# Reading a nanobody interface with a UrcA family protein

The starting design was a 120-residue nanobody whose three CDR loops lay against a helical surface of its target, a UrcA family protein.

Target sequence: MKLKGALLTIALGATITSAATAQDDGSEVILPLEAQTCSLPAAPARIPDEATYDDLKKAKGNIGTFQAELTSYRECLDSSAESGDLTDGNEIALGQAHNYSVEMEERVAEQFNEAVRSYKERKAAEG

Starting nanobody: EVQLVESGGGLVQPGGSLRLSCTTSTSISSFIDIGWYRQAPGKQRELVASIFAGVFTDYADSMKGRFTISRDNARNTVFLEMNNLTTEDTAVYYCNAFRIPILRGGGDYWGQGTQVTVSS

This is the structural model for those sequences.
Amino acid sequence: MKLKGALLTIALGATITSAATAQDDGSEVILPLEAQTCSLPAAPARIPDEATYDDLKKAKGNIGTFQAELTSYRECLDSSAESGDLTDGNEIALGQAHNYSVEMEERVAEQFNEAVRSYKERKAAEG
Amino acid sequence: EVQLVESGGGLVQPGGSLRLSCTTSTSISSFIDIGWYRQAPGKQRELVASIFAGVFTDYADSMKGRFTISRDNARNTVFLEMNNLTTEDTAVYYCNAFRIPILRGGGDYWGQGTQVTVSS
């Protein structure tokens, strides 16, 4: 016997396989389910080399829209964090998503400022 | 903090002229855009004229030919010369300056506004 006492142990072995099923301890870095519906906007269209005033005015408007969409995205991430128990991996992923969205925004703003500076320099050279 | 102070508003007869001034607490060249908006009672705020990147002037279609935007960088001042005024030009006129928002800085800066009243 012991048989399935031992069997129980083996069932345990099945249970061992059950026990071997790694608990979902939440270490997987993944957004919580509700945050996976949050929509990260695409970066605006690239600003043409030697942009005209019309190009830059359009880019300013596109960046304003993009920034509003990023604000909505971050609010969506924050709301998802309120709706349930977060794992440690969820919290890491939410932080990464926030940081990435900020990095996108900074890169887009820097590119626009450089395009405006280049435009100003070209106009000065024309005069 | 960026401050914008308008002056030069007042009462004027139809067909008359006014010159508005906006003095900034920082260099005008630090802004992507600087210019003028207006808001009449019960209406939405609308662009009047702006200077983009210090070199390009943009006017609302209805102001072209009547209004002129200019600047004096040494005095940190932007001007709006308004000619041939009509009662439709009655509004509060606001100075606006813009930087691209990065994190918590930048965005739109607004003055308190100056009243322009065109009345016979």

All structures and changes in binding described here came from computation, not experiment. Residues are numbered sequentially along each chain, without an antibody numbering scheme.

In CDR1, the binder's I32 touched target F112, and D33 formed a salt bridge with target K60. In CDR2, F52, A53, V55 and F56 together covered target Y53, L56, Y119 and K123, while D58 reached target Y53 and K57. From CDR3, F98 rested against target K60, I100 against I63, A109 and F112, and P101 against Q67.

Each trial placed mutations in the current lead, initially this design, and was compared with it.

## Trial 1: S29R + F52Y + V55R

This combination was predicted to bind worse. Binder S29 had only grazed target K120, whereas F52 and V55 had supplied nonpolar contact around target Y119. The mutations added a hydroxyl and two long cationic side chains near a lysine-rich surface. Crowding or repulsion was plausible, but the variant could not be placed reliably, and no single mutation could be blamed.

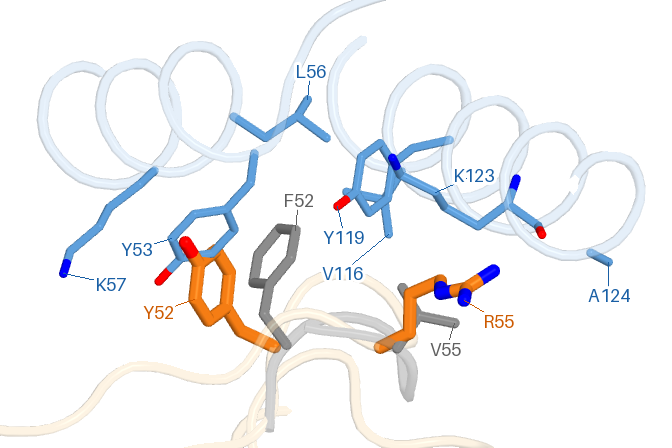
F52Y and V55R near target Y53, L56, Y119 and K123, with the variant laid onto the earlier pose, old side chains in gray, new ones in orange and target residues in blue. These views use one predicted model apiece and draw its polar contacts as dashes; the text counts only contacts that most of the models share.

## Trial 2: D33Y

Predicted affinity was lower with D33Y. The binder's aspartate had paired with target K60, a salt bridge that neutral tyrosine cannot make. The new binding geometry was uncertain, but the result suggested that negative charge mattered here.

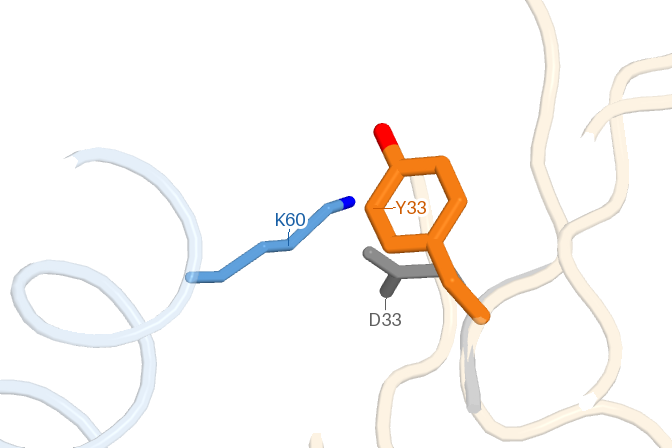
D33Y beside target K60, with the variant laid onto the earlier pose.

## Trial 3: D58A

D58A was computed to be unfavorable. Binder D58 had lain against target Y53, hydrogen-bonded to it and formed a salt bridge with target K57. Alanine's methyl group can make neither polar interaction, a likely reason for the decline, although no dependable pose emerged.

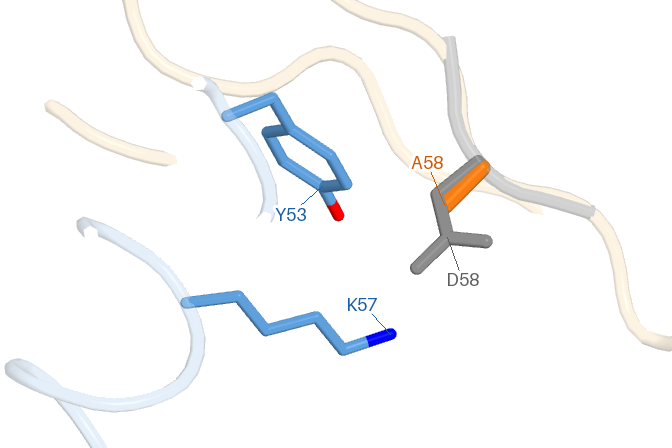
D58A near target Y53 and K57, with the variant superimposed on the earlier pose.

## Trial 4: F98L

The leucine variant came out behind in the prediction. Binder F98 had rested against target K60, whose hydrocarbon stem and charged tip can both interact well with an aromatic face. Leucine kept the hydrophobicity but gave up the ring, which may have been the problem; its own contacts remained unresolved.

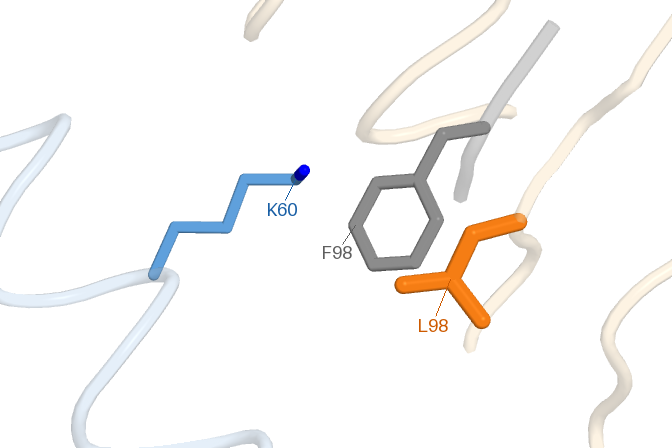
F98L beside target K60.

## Trial 5: I32P + D58L + F98Y

Together, these mutations were predicted to bind worse, and the complex was poorly defined. Proline constrained the binder's backbone where I32 had met target F112, leucine removed the carboxylate facing target Y53 and K57, and tyrosine added a hydroxyl to the ring beside target K60. Losing D58 had already been unfavorable alone, so the trial said little about the other two.

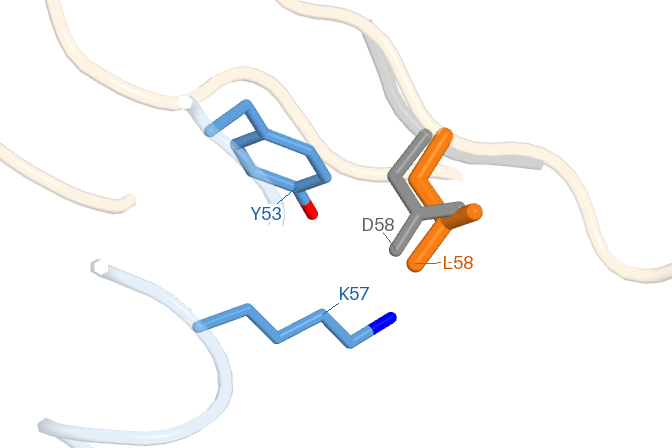
D58L near target Y53 and K57, with the variant laid onto the earlier pose.

## Trial 6: I32S + F52M + A53M

Predicted affinity fell with this set. Serine shortened the binder's reach toward target F112. Flexible methionines replaced both the F52 ring, which had spanned target Y53, L56 and Y119, and the small A53 beside target Y119. Any of these could have disturbed the fit, and no trustworthy structure was available to distinguish them.

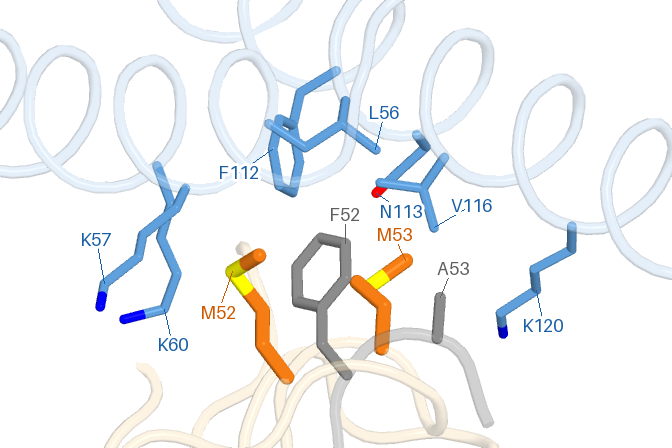
F52M and A53M among target L56, K57, K60, F112, V116 and K120.

## Trial 7: A53S + V55I + P101L

These mutations were computed to be unfavorable as a group. Binder A53 and V55 had both touched target Y119; the first became polar and the second larger. Leucine replaced the rigid proline that had met target Q67. With the variant's placement in doubt, the cause stayed open.

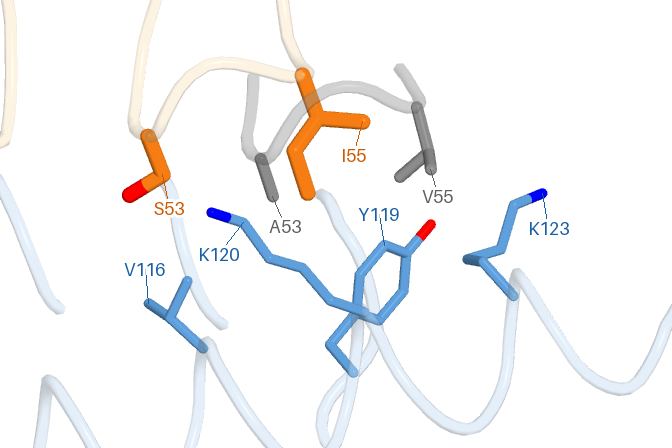
A53S and V55I near target V116, Y119, K120 and K123.

## Trial 8: F52Y + D58N + L103V

This variant came out behind in the prediction, again without a well-defined pose. Binder F52 acquired a hydroxyl near target Y53, L56 and Y119, and D58 lost the charge that had paired with target K57. Binder L103 had only brushed target E106, making the CDR2 mutations the likelier, though unproven, causes.

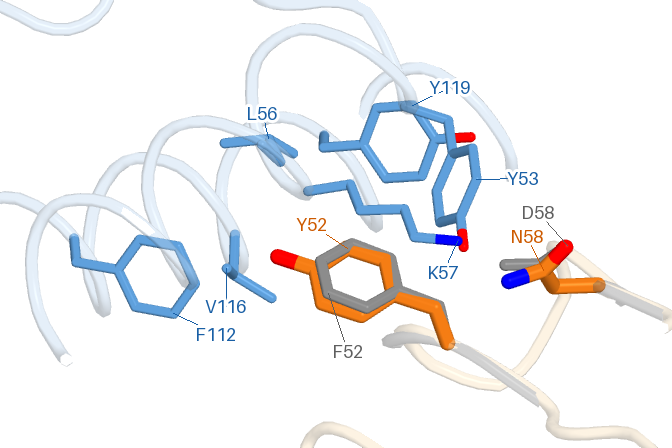
F52Y and D58N near target Y53, L56, K57 and Y119, with the variant superimposed on the earlier pose.

## Trial 9: F56T

F56T was predicted to bind far better and became the current lead. The binder's phenylalanine had contacted target Y53. Threonine kept that contact, reached target Y119 as well and hydrogen-bonded to it, while binder V55 gained contact with target K120. A small side chain with a hydroxyl apparently suited these two tyrosines better than a bulky ring.

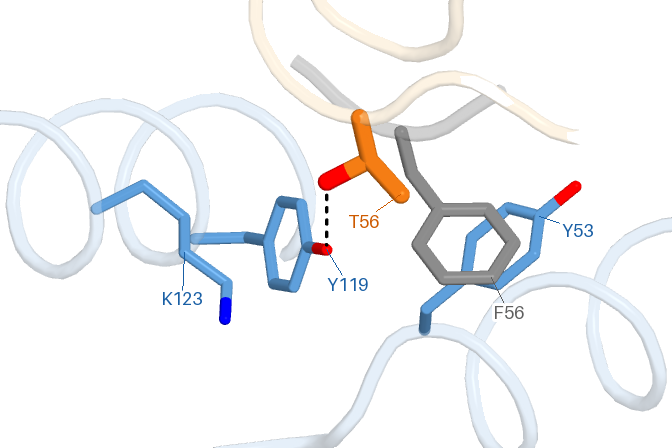
F56T with target Y53, Y119 and K123.

## Trial 10: F52Q

Predicted affinity was lower with F52Q. Glutamine still touched target Y53 and formed a hydrogen bond to Y119, but lost the ring's close packing with L56 and Y119. The pose shifted: binder D33 traded its salt bridge with target K60 for a hydrogen bond to Y53, and binder I32 and V55 left target F112 and Y119, respectively. New contacts from binder F98 and I100 to target F112 and N113 did not compensate. The ring seemed to help position the whole nanobody.

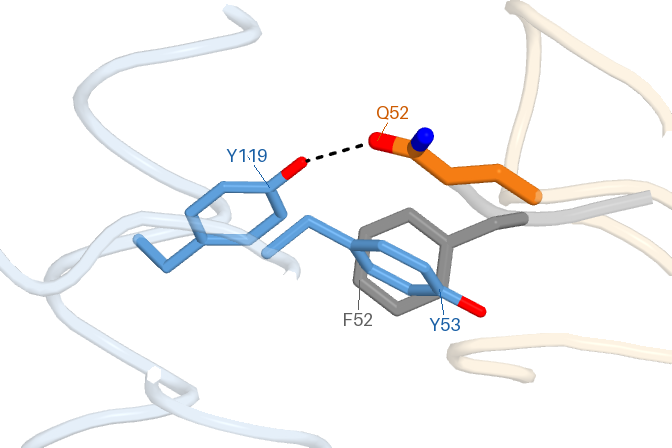
F52Q with target Y53 and Y119, with the old binder laid onto the new pose.

## Trial 11: F52Y

On its own, F52Y was computed to be strongly unfavorable, and no reliable complex emerged. Only a hydroxyl had been added to the binder ring that met target Y53, L56 and Y119. The site may have lacked room for it or a partner to satisfy it. This mutation could also have contributed to the outcomes of trials 1 and 8.

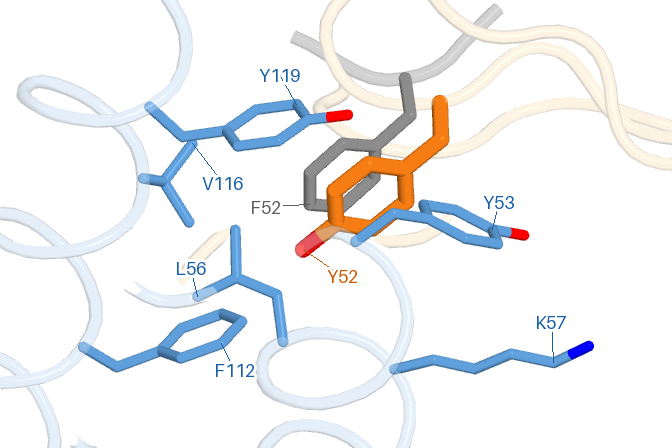
F52Y among target Y53, L56, K57, F112, V116 and Y119.

## Trial 12: P101R

P101R came out ahead in the prediction and joined the current lead. The binder's backbone hydrogen bond to target Q67 survived, proline's packing against that residue disappeared, and binder F52 gained contact with target V116. Arginine formed no salt bridge, so the contacts did not clearly explain the gain. Greater loop freedom was possible, but untested by itself: P101L had appeared only in an unfavorable combination.

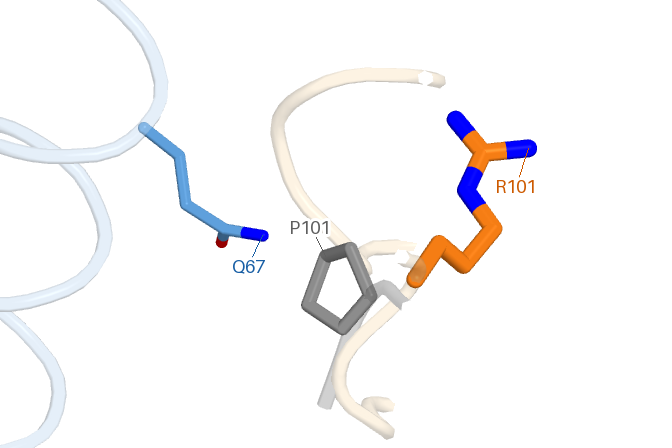
P101R beside target Q67.

## Trial 13: T56S

Predicted affinity was about the same with T56S, and the current lead kept threonine. Serine preserved the contact and hydrogen bond with target Y119 but no longer touched target Y53, and binder F52 lost contact with target V116. The hydroxyl therefore seemed more important than threonine's methyl group.

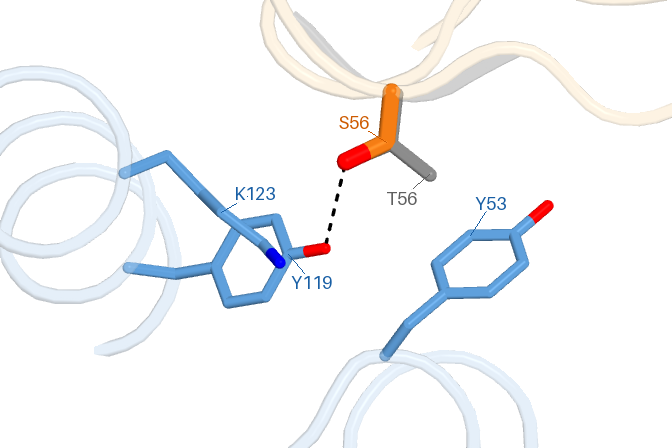
T56S with target Y53, Y119 and K123.

## Trial 14: G105S

G105S left predicted binding essentially unchanged and was not carried forward. Neither glycine nor serine at this CDR3 position made lasting contact with the target, consistent with tolerance of a small addition. Binder I32 lost a contact with target V116 at no evident cost.

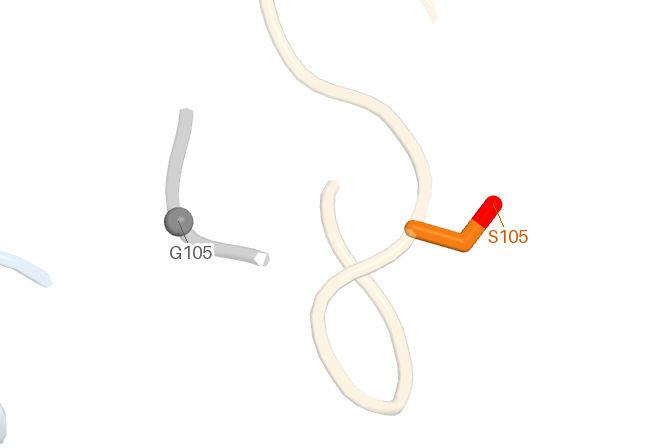
G105S, with the old binder laid onto the new pose and no target residue close enough to be drawn.

## Trial 15: F98R

The arginine variant was predicted to bind far worse. It still lay against target K60, but now set one positive charge beside another. Elsewhere, binder F52 lost target V116, and binder D58 lost its salt bridge with target K57. Repulsion probably added to the cost of removing the aromatic ring, which F98L had also lacked.

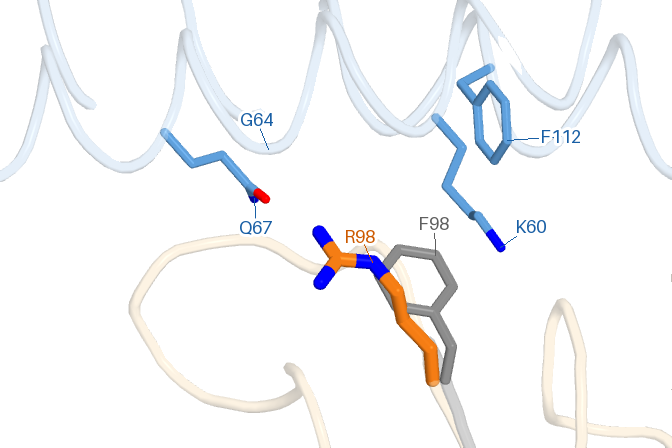
F98R near target K60, G64, Q67 and F112.

## Trial 16: T56L

T56L came out far behind in the prediction, with no dependable placement on the target. Leucine could not reproduce threonine's hydrogen bond to target Y119 and brought extra bulk near target Y53. Like phenylalanine, it was larger and nonpolar, supporting the inference that binder position 56 favored a small hydroxyl-bearing residue.

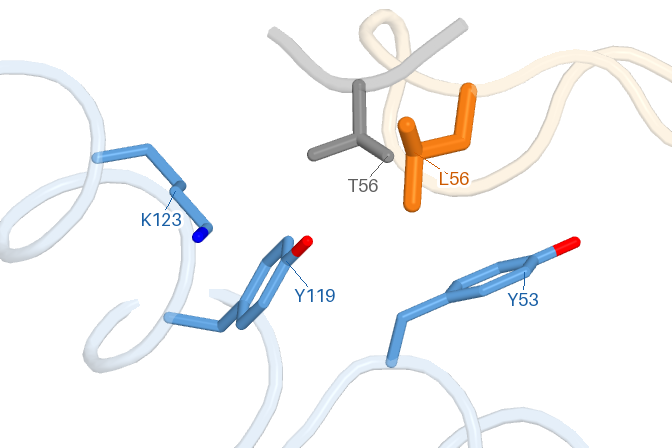
T56L with target Y53, Y119 and K123.

## Trial 17: D33E + F98W + L103G

This combination was predicted to bind better and became the current lead. The longer E33 formed salt bridges with both target K57 and K60, while the broader W98 kept target K60 and reached F112. Binder L103 had by now settled against target R74 and V102; glycine gave up those contacts but retained the backbone hydrogen bond to target E105. Binder F52 lost target V116, and D58 lost its salt bridge with target K57. Extending the acid and the ring plausibly helped, but none of the mutations was tested alone.

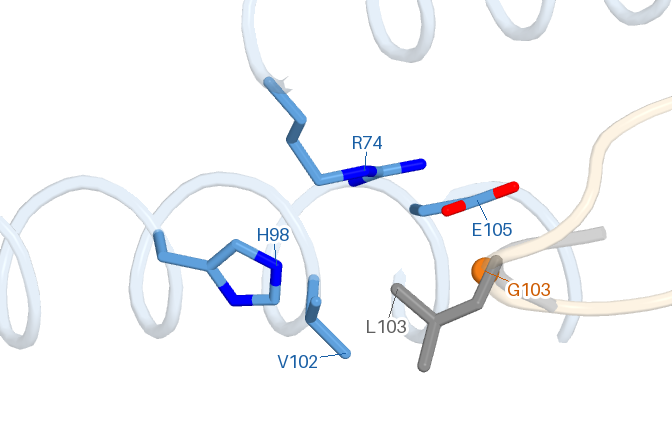
L103G near target R74, H98, V102 and E105.

## What this target wants from a binder

The best design overall carried D33E + F56T + F98W + P101R + L103G. It was predicted to bind far better than the starting nanobody, with a confidently modelled interface.

Final nanobody: EVQLVESGGGLVQPGGSLRLSCTTSTSISSFIEIGWYRQAPGKQRELVASIFAGVTTDYADSMKGRFTISRDNARNTVFLEMNNLTTEDTAVYYCNAWRIRIGRGGGDYWGQGTQVTVSS

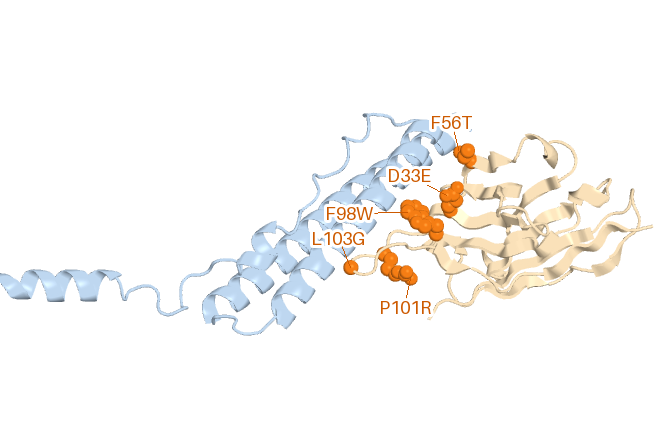
The final complex, with the target in pale blue, the binder in pale orange and side chains that differ from the start as orange spheres.

Around target Y53, L56 and Y119, the predictions favored phenylalanine at binder position 52 and threonine or serine at 56, hydrogen-bonded to Y119. Binder A53 and V55 completed this patch, though neither was varied alone.

Near target K57 and K60, they favored an acid at binder position 33 and an aromatic face at 98, with glutamate and tryptophan supported only in combination. Binder D58 was also worth keeping, perhaps chiefly for its hydrogen bond to target Y53, since the final design did without its salt bridge.

The binder's nonpolar I32 and I100 covered target F112, and I102 lay against target E105 and E106. Binder positions 101 and 103 hydrogen-bonded through their backbones to target Q67 and E105, respectively, with arginine preferred over proline at 101 for unclear reasons.

The predictions argued against tyrosine or glutamine at binder position 52, large nonpolar side chains at 56, removal of the acids at 33 and 58, and leucine or, especially, arginine at 98 beside target K60.